Designing a minibinder against an acyl carrier protein

A surface that mixes aromatic and aliphatic side chains with charged ones poses a chemical problem: a binder must cover the greasy parts without stranding the charges away from water. Here that surface is a largely helical site on an acyl carrier protein from Actinomycetota, and the binder has 89 residues. All structures and outcomes below are computed, and no affinity has been measured.

Target sequence: MADQFAPHRYVSSALAFVAPGVDPDDLDTDLGLTTGDLQYLAASISLASGIEISDRDALGLRTVRAIEEYLARHHR

Starting binder: SEEEAMDKFDEWLAKAKEVFEKAGQPPIAVMTQIFRLITEARKKKVSVDEVIAQGRKIFQENSGLSEEAINEILAAMRAKVEALFALDQ

The predicted pose of the binder on its target:
């Protein structure tokens, strides 16, 4: 039985708390978040996933797809 | 398991949201600090009591919440931190 890596769930749950008006299924639209909101989102996802997202990296993760690809790259 | 960890994360966020609706929303920077505190404490195996003490200081110094609201948030935080740390055993 495989433990499935579920990056979309981490992002969806964090977005529901951080930015509840954002559609997590819209993978490619810029999230429209301020620097502070991006760092907040990244901290929430880091707690959920156990995958650390630095404040610097968080500023470049502006779409759901970018975040999920980041998580996939750093998941072992 | 990752699924168990995620279920507990969802429960923590739902409870925090309930508390904030009653007590007032803390600044975003405060909640970012709280998330980082828990993440680092889990990695460094800091005790739950110490996590709660540091969280209390963060809320007291930065949030504008009453002591009653802070106690309510920290009680919910303690329960979830304990559950998360138990998964690391």
């Amino acid at each position: 039985m495989a433990d499935q890596f579920a990056p979309h769930r981490y992002v969806s749950s964090a977005l529901a708390f951080v930015a509840p008006g954002v559609d997590p299924d819209d993978l490619d639209t810029d999230l429209g978040l301020t620097t502070g909101d991006l760092q907040y989102l990244a901290a929430s996802i880091s707690l959920a996933s156990g995958i650390e997202i630095s404040d610097r990296d968080a500023l470049g993760l502006r779409t759901v797809r970018a975040i999920e690809e980041y998580l996939a790259r750093h998941h072992r | 398991s990752e699924e168990e960890a995620m279920d507990k994360f969802d429960e923590w966020l739902a409870k925090a949201k309930e508390v904030f609706e009653k007590a007032g929303q803390p600044p975003i920077a405060v909640m970012t600090q709280i998330f980082r505190l828990i993440t680092e404490a889990r990695k460094k195996k800091v005790s739950v009591d110490e996590v709660i003490a540091q969280g209390r200081k963060i809320f007291q110094e930065n949030s504008g919440l009453s002591e009653e609201a802070i106690n309510e948030i920290l009680a919910a935080m303690r329960a979830k931190v304990e559950a998360l740390f138990a998964l690391d055993q």

Each trial makes substitutions in the incumbent, the best binder so far. Substituted residues always belong to the binder, and the residues they touch belong to the target.

1. Problem: Leucine goes in place of Glu3, which grazes target Arg9, and asparagine in place of Asp7, which forms a salt bridge with it. Is this variant a poorer binder than the incumbent? Solution: Yes, it is predicted to be poorer, and the starting design stays. No reliable complex emerges. Removing two negative charges beside the arginine probably hurts, though the substitutions cannot be separated.

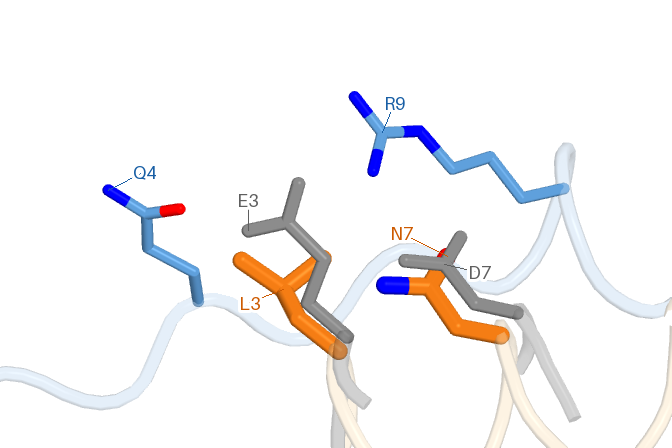
Leu3 and Asn7 near target Gln4 and Arg9, with old side chains gray, new ones orange and target residues blue. Throughout, dashed lines are the polar contacts of just the one model drawn; a bond that most other predictions lack is treated as absent in the text.

2. Problem: Lys80, on helix 4, makes no lasting target contact. Is histidine in place of Lys80 an upgrade? Solution: Yes, a predicted upgrade, and it is carried forward. His80 rests against target Leu47, where a ring plausibly covers the nonpolar side chain better than a flexible, charged lysine.

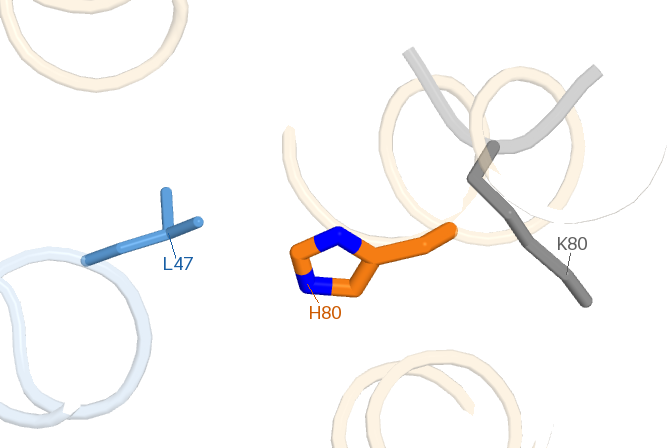
Histidine in place of Lys80, beside target Leu47.

3. Problem: Met6 lies against target Arg9, Tyr10 and Ala48, with a backbone hydrogen bond to Arg9; Glu40 sits near the like charge of target Glu52. With isoleucine in place of Met6 and proline in place of Glu40, which way would binding move? Solution: Sharply downward, the prediction says. The variant finds no convincing placement. Branched isoleucine may fit poorly, and proline may disrupt helix 2.

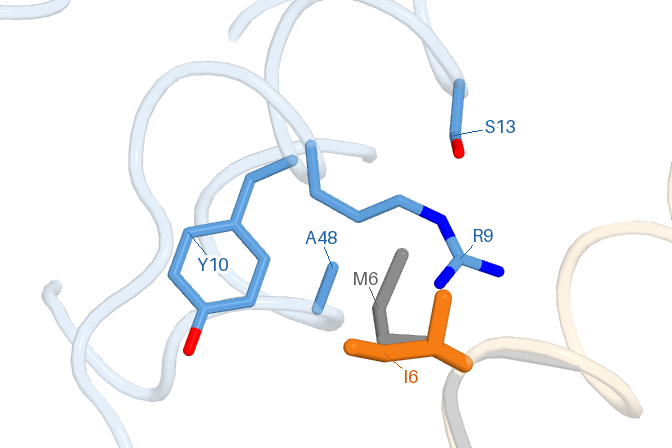
Ile6 overlaid on the earlier pose, near target Arg9, Tyr10 and Ala48.

4. Problem: Tryptophan goes in place of Met6, beside target Arg9, Tyr10 and Ala48, and methionine in place of Ile28, which touches Tyr40. How is the bound state affected? Solution: It is predicted to be strongly destabilised, with no dependable pose. Tryptophan may be too bulky, but either substitution could be responsible.

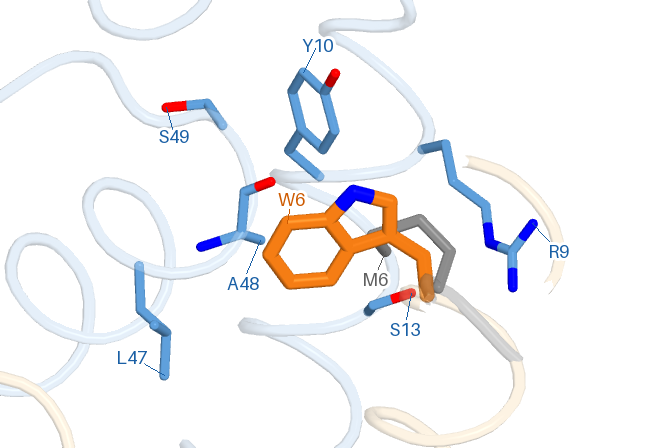
Trp6 overlaid on the earlier pose, near target Arg9, Tyr10 and Ala48.

5. Problem: Valine goes in place of Met6, with those same partners, and leucine in place of Phe9, which touches target Ser13, Leu47 and Ala48. Is this a poorer binder? Solution: Yes, far poorer by prediction, and its position on the target is uncertain. Both side chains shrink, perhaps leaving helix 1 too little contact.

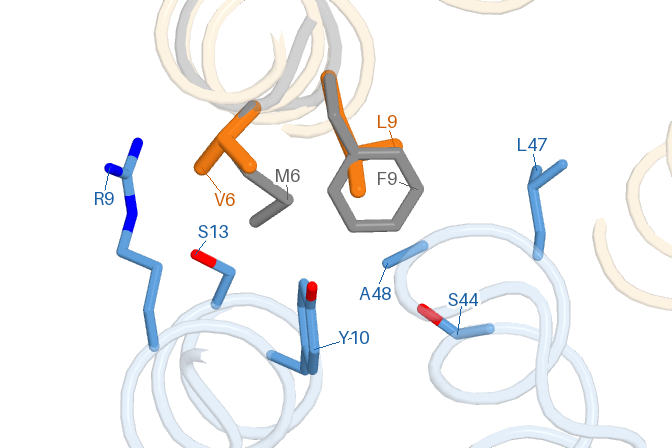
Val6 and Leu9 overlaid on the earlier pose, near target Tyr10, Leu47 and Ala48.

6. Problem: Leucine goes in place of Phe9, against target Ser13, Leu47 and Ala48, and aspartate in place of Asn71, which has no steady partner. Is this an upgrade? Solution: Yes, a computed upgrade, and both substitutions are kept. Leu9 touches only Ala48 and Asp71 stays out of contact, so the contacts do not explain the gain. Since Leu9 is tolerated here, suspicion in trial 5 shifts to Val6.

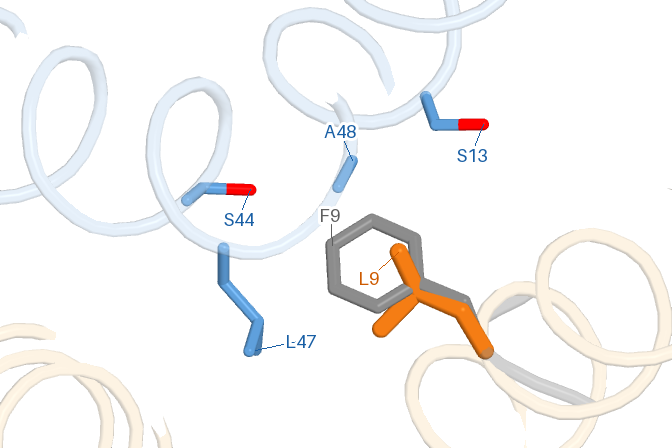
Leucine in place of Phe9, near target Ser13, Leu47 and Ala48.

7. Problem: Glu2 leans on target Gln4. With histidine in place of Glu2, which way would binding move? Solution: Probably nowhere; the prediction stays flat and Glu2 remains. His2 merely brushes Asp3 and Gln4, suggesting that this edge can accept another polar residue.

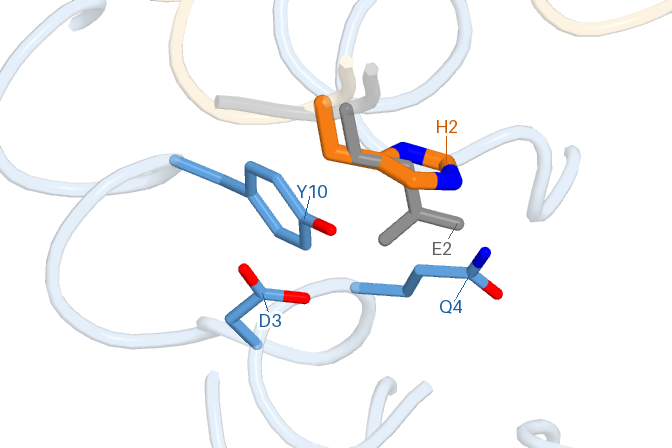
Histidine in place of Glu2, near target Asp3 and Gln4.

8. Problem: Ile28, on helix 2, now touches target Phe17, Val18 and Tyr40. How does glutamine in place of Ile28 affect the bound state? Solution: It is greatly destabilised in the model. Gln28 keeps only Tyr40, while binder Pro27 loses Phe17 and binder Ala16 and Phe35 pick it up. A longer, polar side chain seems to unsettle the packing around this greasy patch.

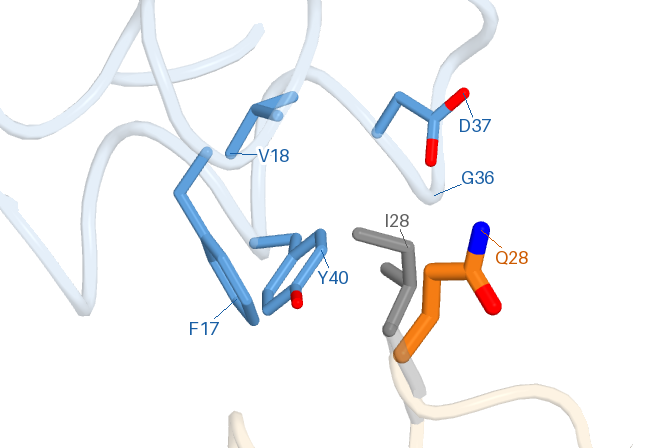
Glutamine in place of Ile28, near target Phe17, Val18 and Tyr40.

9. Problem: Lysine goes in place of Met6, now against target Arg9 and Tyr10, and arginine in place of Phe35, which covers Tyr40, Ala43, Ser44 and Leu47. Is this a poorer binder? Solution: Yes, it is expected to be far poorer, and no trustworthy pose results. Lys6 could repel Arg9, and Arg35 could bury a charge on a largely nonpolar surface.

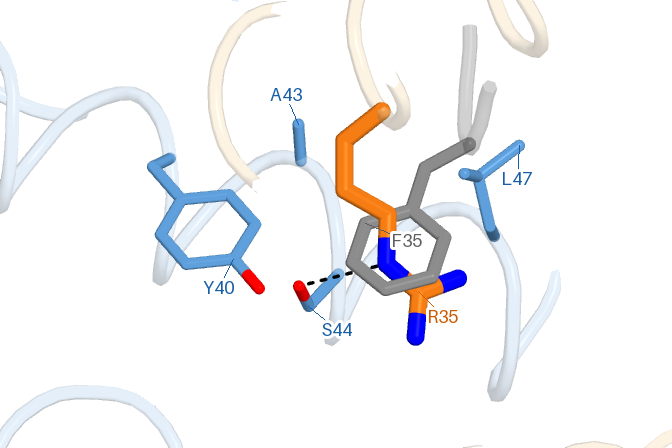
Arginine in place of Phe35, near target Tyr40, Ala43, Ser44 and Leu47.

10. Problem: Thr32 sits against target Tyr40. Is asparagine in place of Thr32 an upgrade? Solution: No, a large predicted downgrade, with no well-defined complex. Threonine's compact shape and methyl group may suit the ring in a way that an amide cannot.

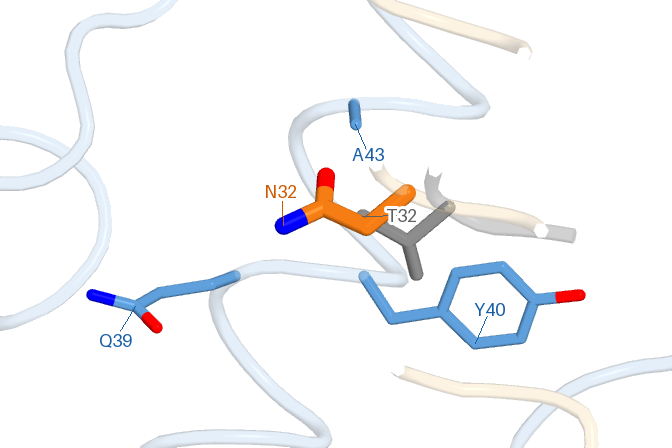
Asparagine in place of Thr32, near target Gln39 and Tyr40.

11. Problem: With methionine alone in place of Ile28, which touches target Phe17, Val18 and Tyr40, which way would binding move? Solution: Steeply downward, by prediction. Met28 meets Asp37 and Tyr40 instead, and the binder's contacts with Phe17 reshuffle as in trial 8. Being nonpolar is apparently not enough; a compact, branched shape seems to matter. Met28 might therefore account for trial 4 by itself.

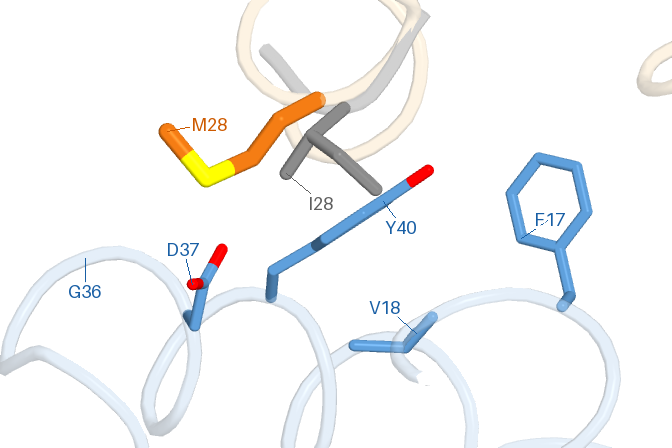
Methionine in place of Ile28, near target Phe17, Asp37 and Tyr40.

12. Problem: How does isoleucine in place of Glu2, which touches target Gln4, affect the bound state? Solution: The model has it strongly destabilised. Ile2 still touches Gln4, so the contacts offer no explanation. Given that histidine is tolerated, this position may prefer a polar side chain.

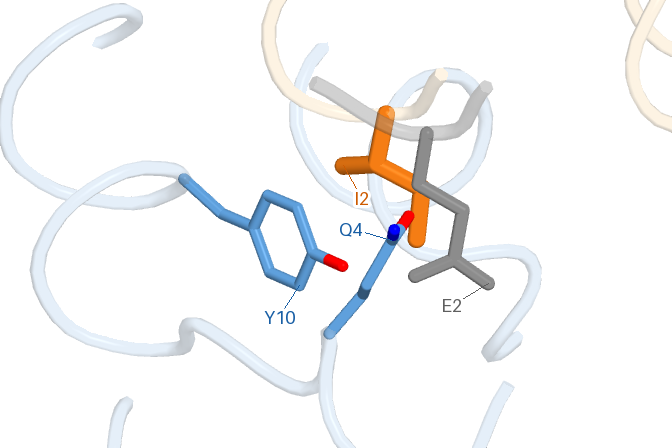
Isoleucine in place of Glu2, near target Gln4 and Tyr10.

13. Problem: With leucine in place of Phe35, which covers target Tyr40, Ala43, Ser44 and Leu47, is the variant a poorer binder? Solution: No, it is predicted to be better and becomes the incumbent. Leu35 keeps all but Leu47, and binder Thr32 gains Gln39. A smaller, still nonpolar side chain may let helix 2 settle more snugly.

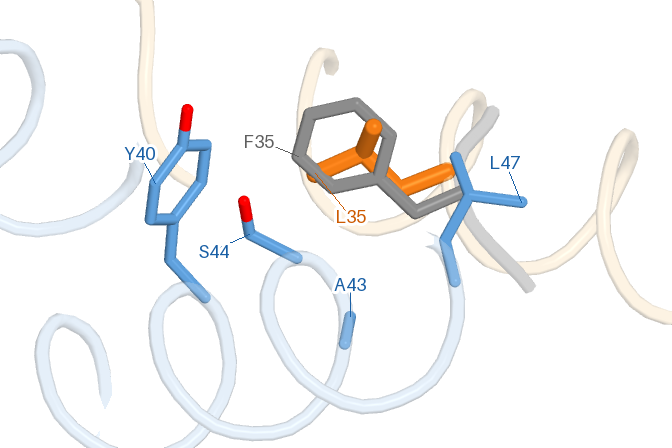
Leucine in place of Phe35, near target Tyr40, Ala43, Ser44 and Leu47.

14. Problem: Thr32 now touches target Gln39 and Tyr40. Is isoleucine in place of Thr32 an upgrade? Solution: No, a severe computed downgrade, without a credible pose. Both a polar and a nonpolar replacement fare badly, and both are larger than threonine, so space may be tight.

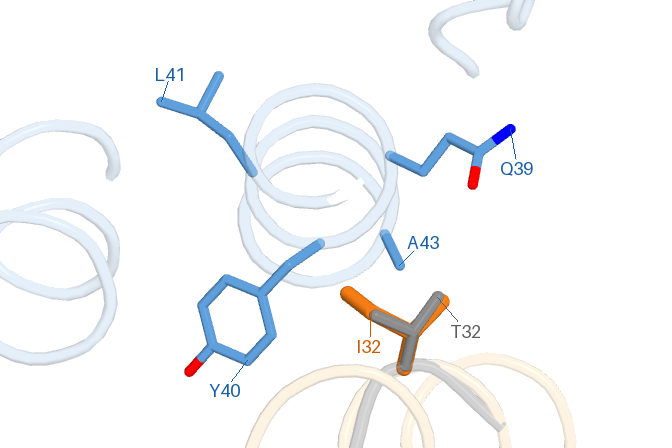
Ile32 overlaid on the earlier pose, near target Gln39 and Tyr40.

15. Problem: Neither Gln25, in a loop, nor Ala79, on helix 4, holds a target contact. With glutamate in place of Gln25 and lysine in place of Ala79, which way would binding move? Solution: It is expected to stay level, and neither is adopted. The new charges find no steady partner, which probably explains the indifference.

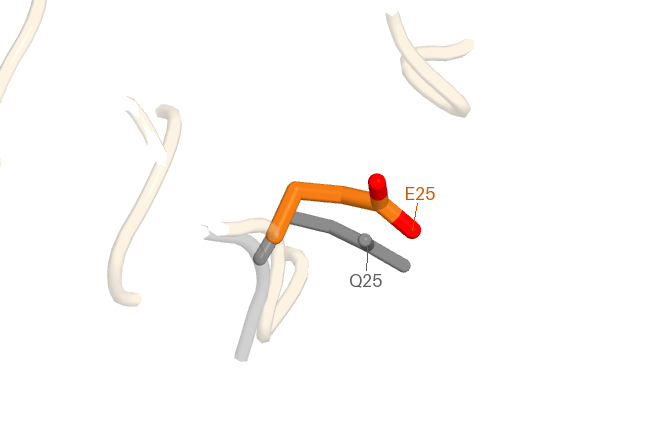
Glutamate in place of Gln25, with no target residue close enough to draw.

16. Problem: Alanine goes in place of Leu13, which touches target Phe17, and valine in place of Ile28, which touches Phe17, Val18 and Tyr40. How is the bound state affected? Solution: It is predicted to be stabilised, and both are carried forward. Ala13 still meets Phe17, while Val28 only skims Phe17, Gly36, Asp37 and Tyr40. Binder Lys17 gains a hydrogen bond to the Phe17 backbone, and binder His80 loses Leu47. Together, the smaller side chains may allow a closer approach to Phe17.

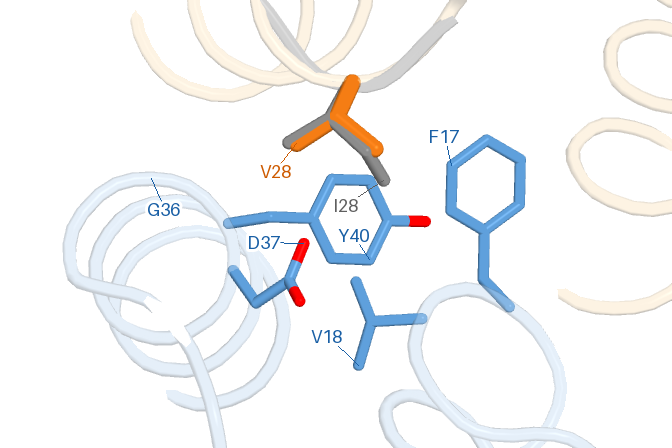
Valine in place of Ile28, near target Phe17, Gly36, Asp37 and Tyr40.

17. Problem: With glutamate in place of Ala79, which has no steady target contact, is the variant a poorer binder? Solution: No, it is modelled as equivalent, and Ala79 stays. Glu79 likewise finds no partner, so charge here seems unimportant. A new hydrogen bond from binder Glu2 to the target Gln4 backbone brings no evident benefit.

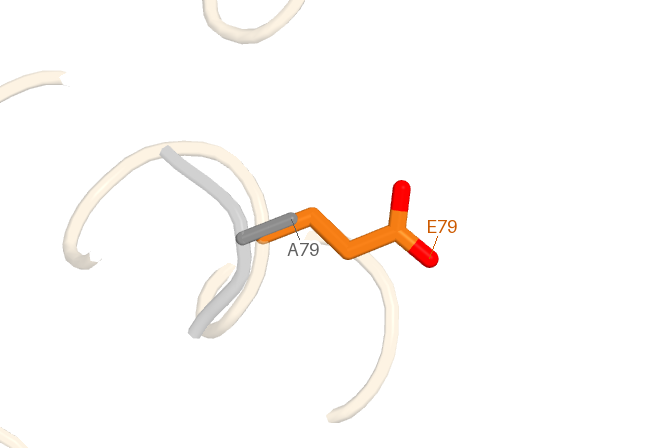
Glutamate in place of Ala79, with no target residue close enough to draw.

18. Problem: Isoleucine goes in place of Met6, against target Arg9, Tyr10 and Ala48, and histidine in place of Lys17, which lies on Phe17 and hydrogen-bonds to its backbone. Is this an upgrade? Solution: No, a large predicted downgrade, with no reliable placement. Histidine may lack lysine's reach, and isoleucine may lack methionine's flexibility.

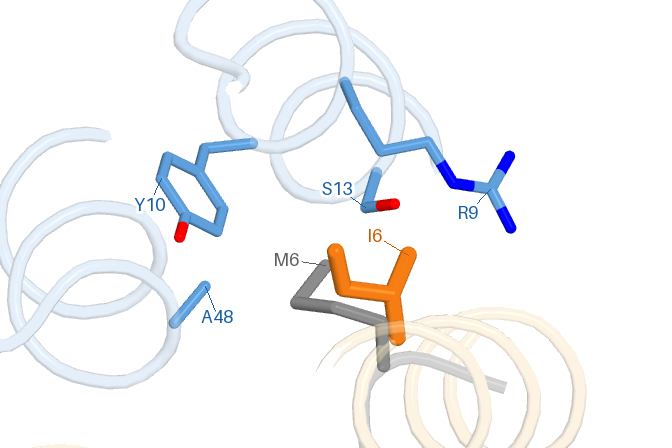
Isoleucine in place of Met6, near target Arg9, Tyr10 and Ala48.

19. Problem: Alanine goes in place of Lys17, the partner of target Phe17, and aspartate in place of Val28, which skims Phe17, Gly36, Asp37 and Tyr40. Which way would binding move? Solution: Far downward, the model suggests, and the pose becomes uncertain. Alanine cannot make lysine's side-chain hydrogen bond, and aspartate may be repelled by target Asp37; either could contribute.

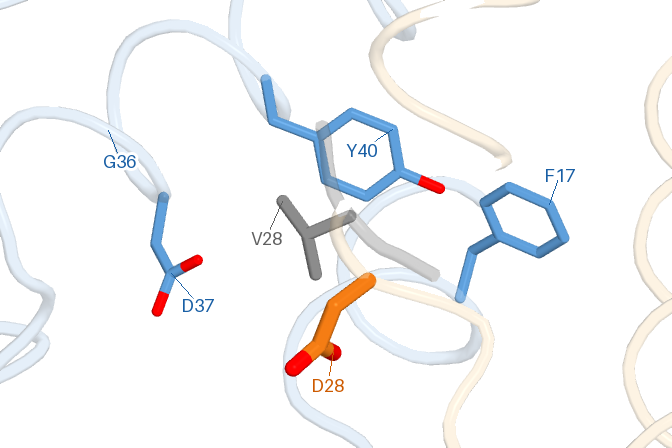
Aspartate in place of Val28, near target Phe17, Asp37 and Tyr40.

The best design is the incumbent from trial 16, carrying Leu9, Ala13, Val28, Leu35, Asp71 and His80. It has a confidently modelled interface and is predicted to bind far better than the starting design.

Final binder: SEEEAMDKLDEWAAKAKEVFEKAGQPPVAVMTQILRLITEARKKKVSVDEVIAQGRKIFQENSGLSEEAIDEILAAMRAHVEALFALDQ

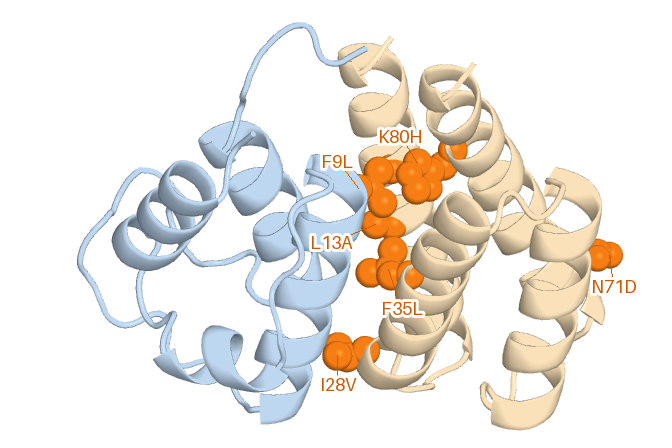
The whole final complex, with the target pale blue, the binder pale orange and side chains that differ from the start as orange spheres.

The predictions favor modestly sized, mostly nonpolar side chains over the target's central patch. Binder Ala13, Pro27 and Met31 gather around target Phe17, with Lys17 bonding to its backbone. Binder Met31, Thr32 and Leu35 cover target Tyr40, while binder Ile38 and Leu84 cover target Leu47. In the binder, position 28 appears to want a compact, branched hydrocarbon, position 32 threonine, and position 35 leucine over phenylalanine. Met6, against target Arg9, Tyr10 and Ala48, seems worth keeping, although it is never changed alone.

Complementary charges frame this patch: binder Asp7 and Asp10 pair with target Arg9, binder Arg36 with target Asp55, and binder Lys43 with target Glu52. The predictions discourage long or polar side chains at binder position 28, larger ones at 32 and isoleucine at 2. More tentatively, they warn against charge at 6 or 35, replacing Lys17, and removing the acids that face target Arg9.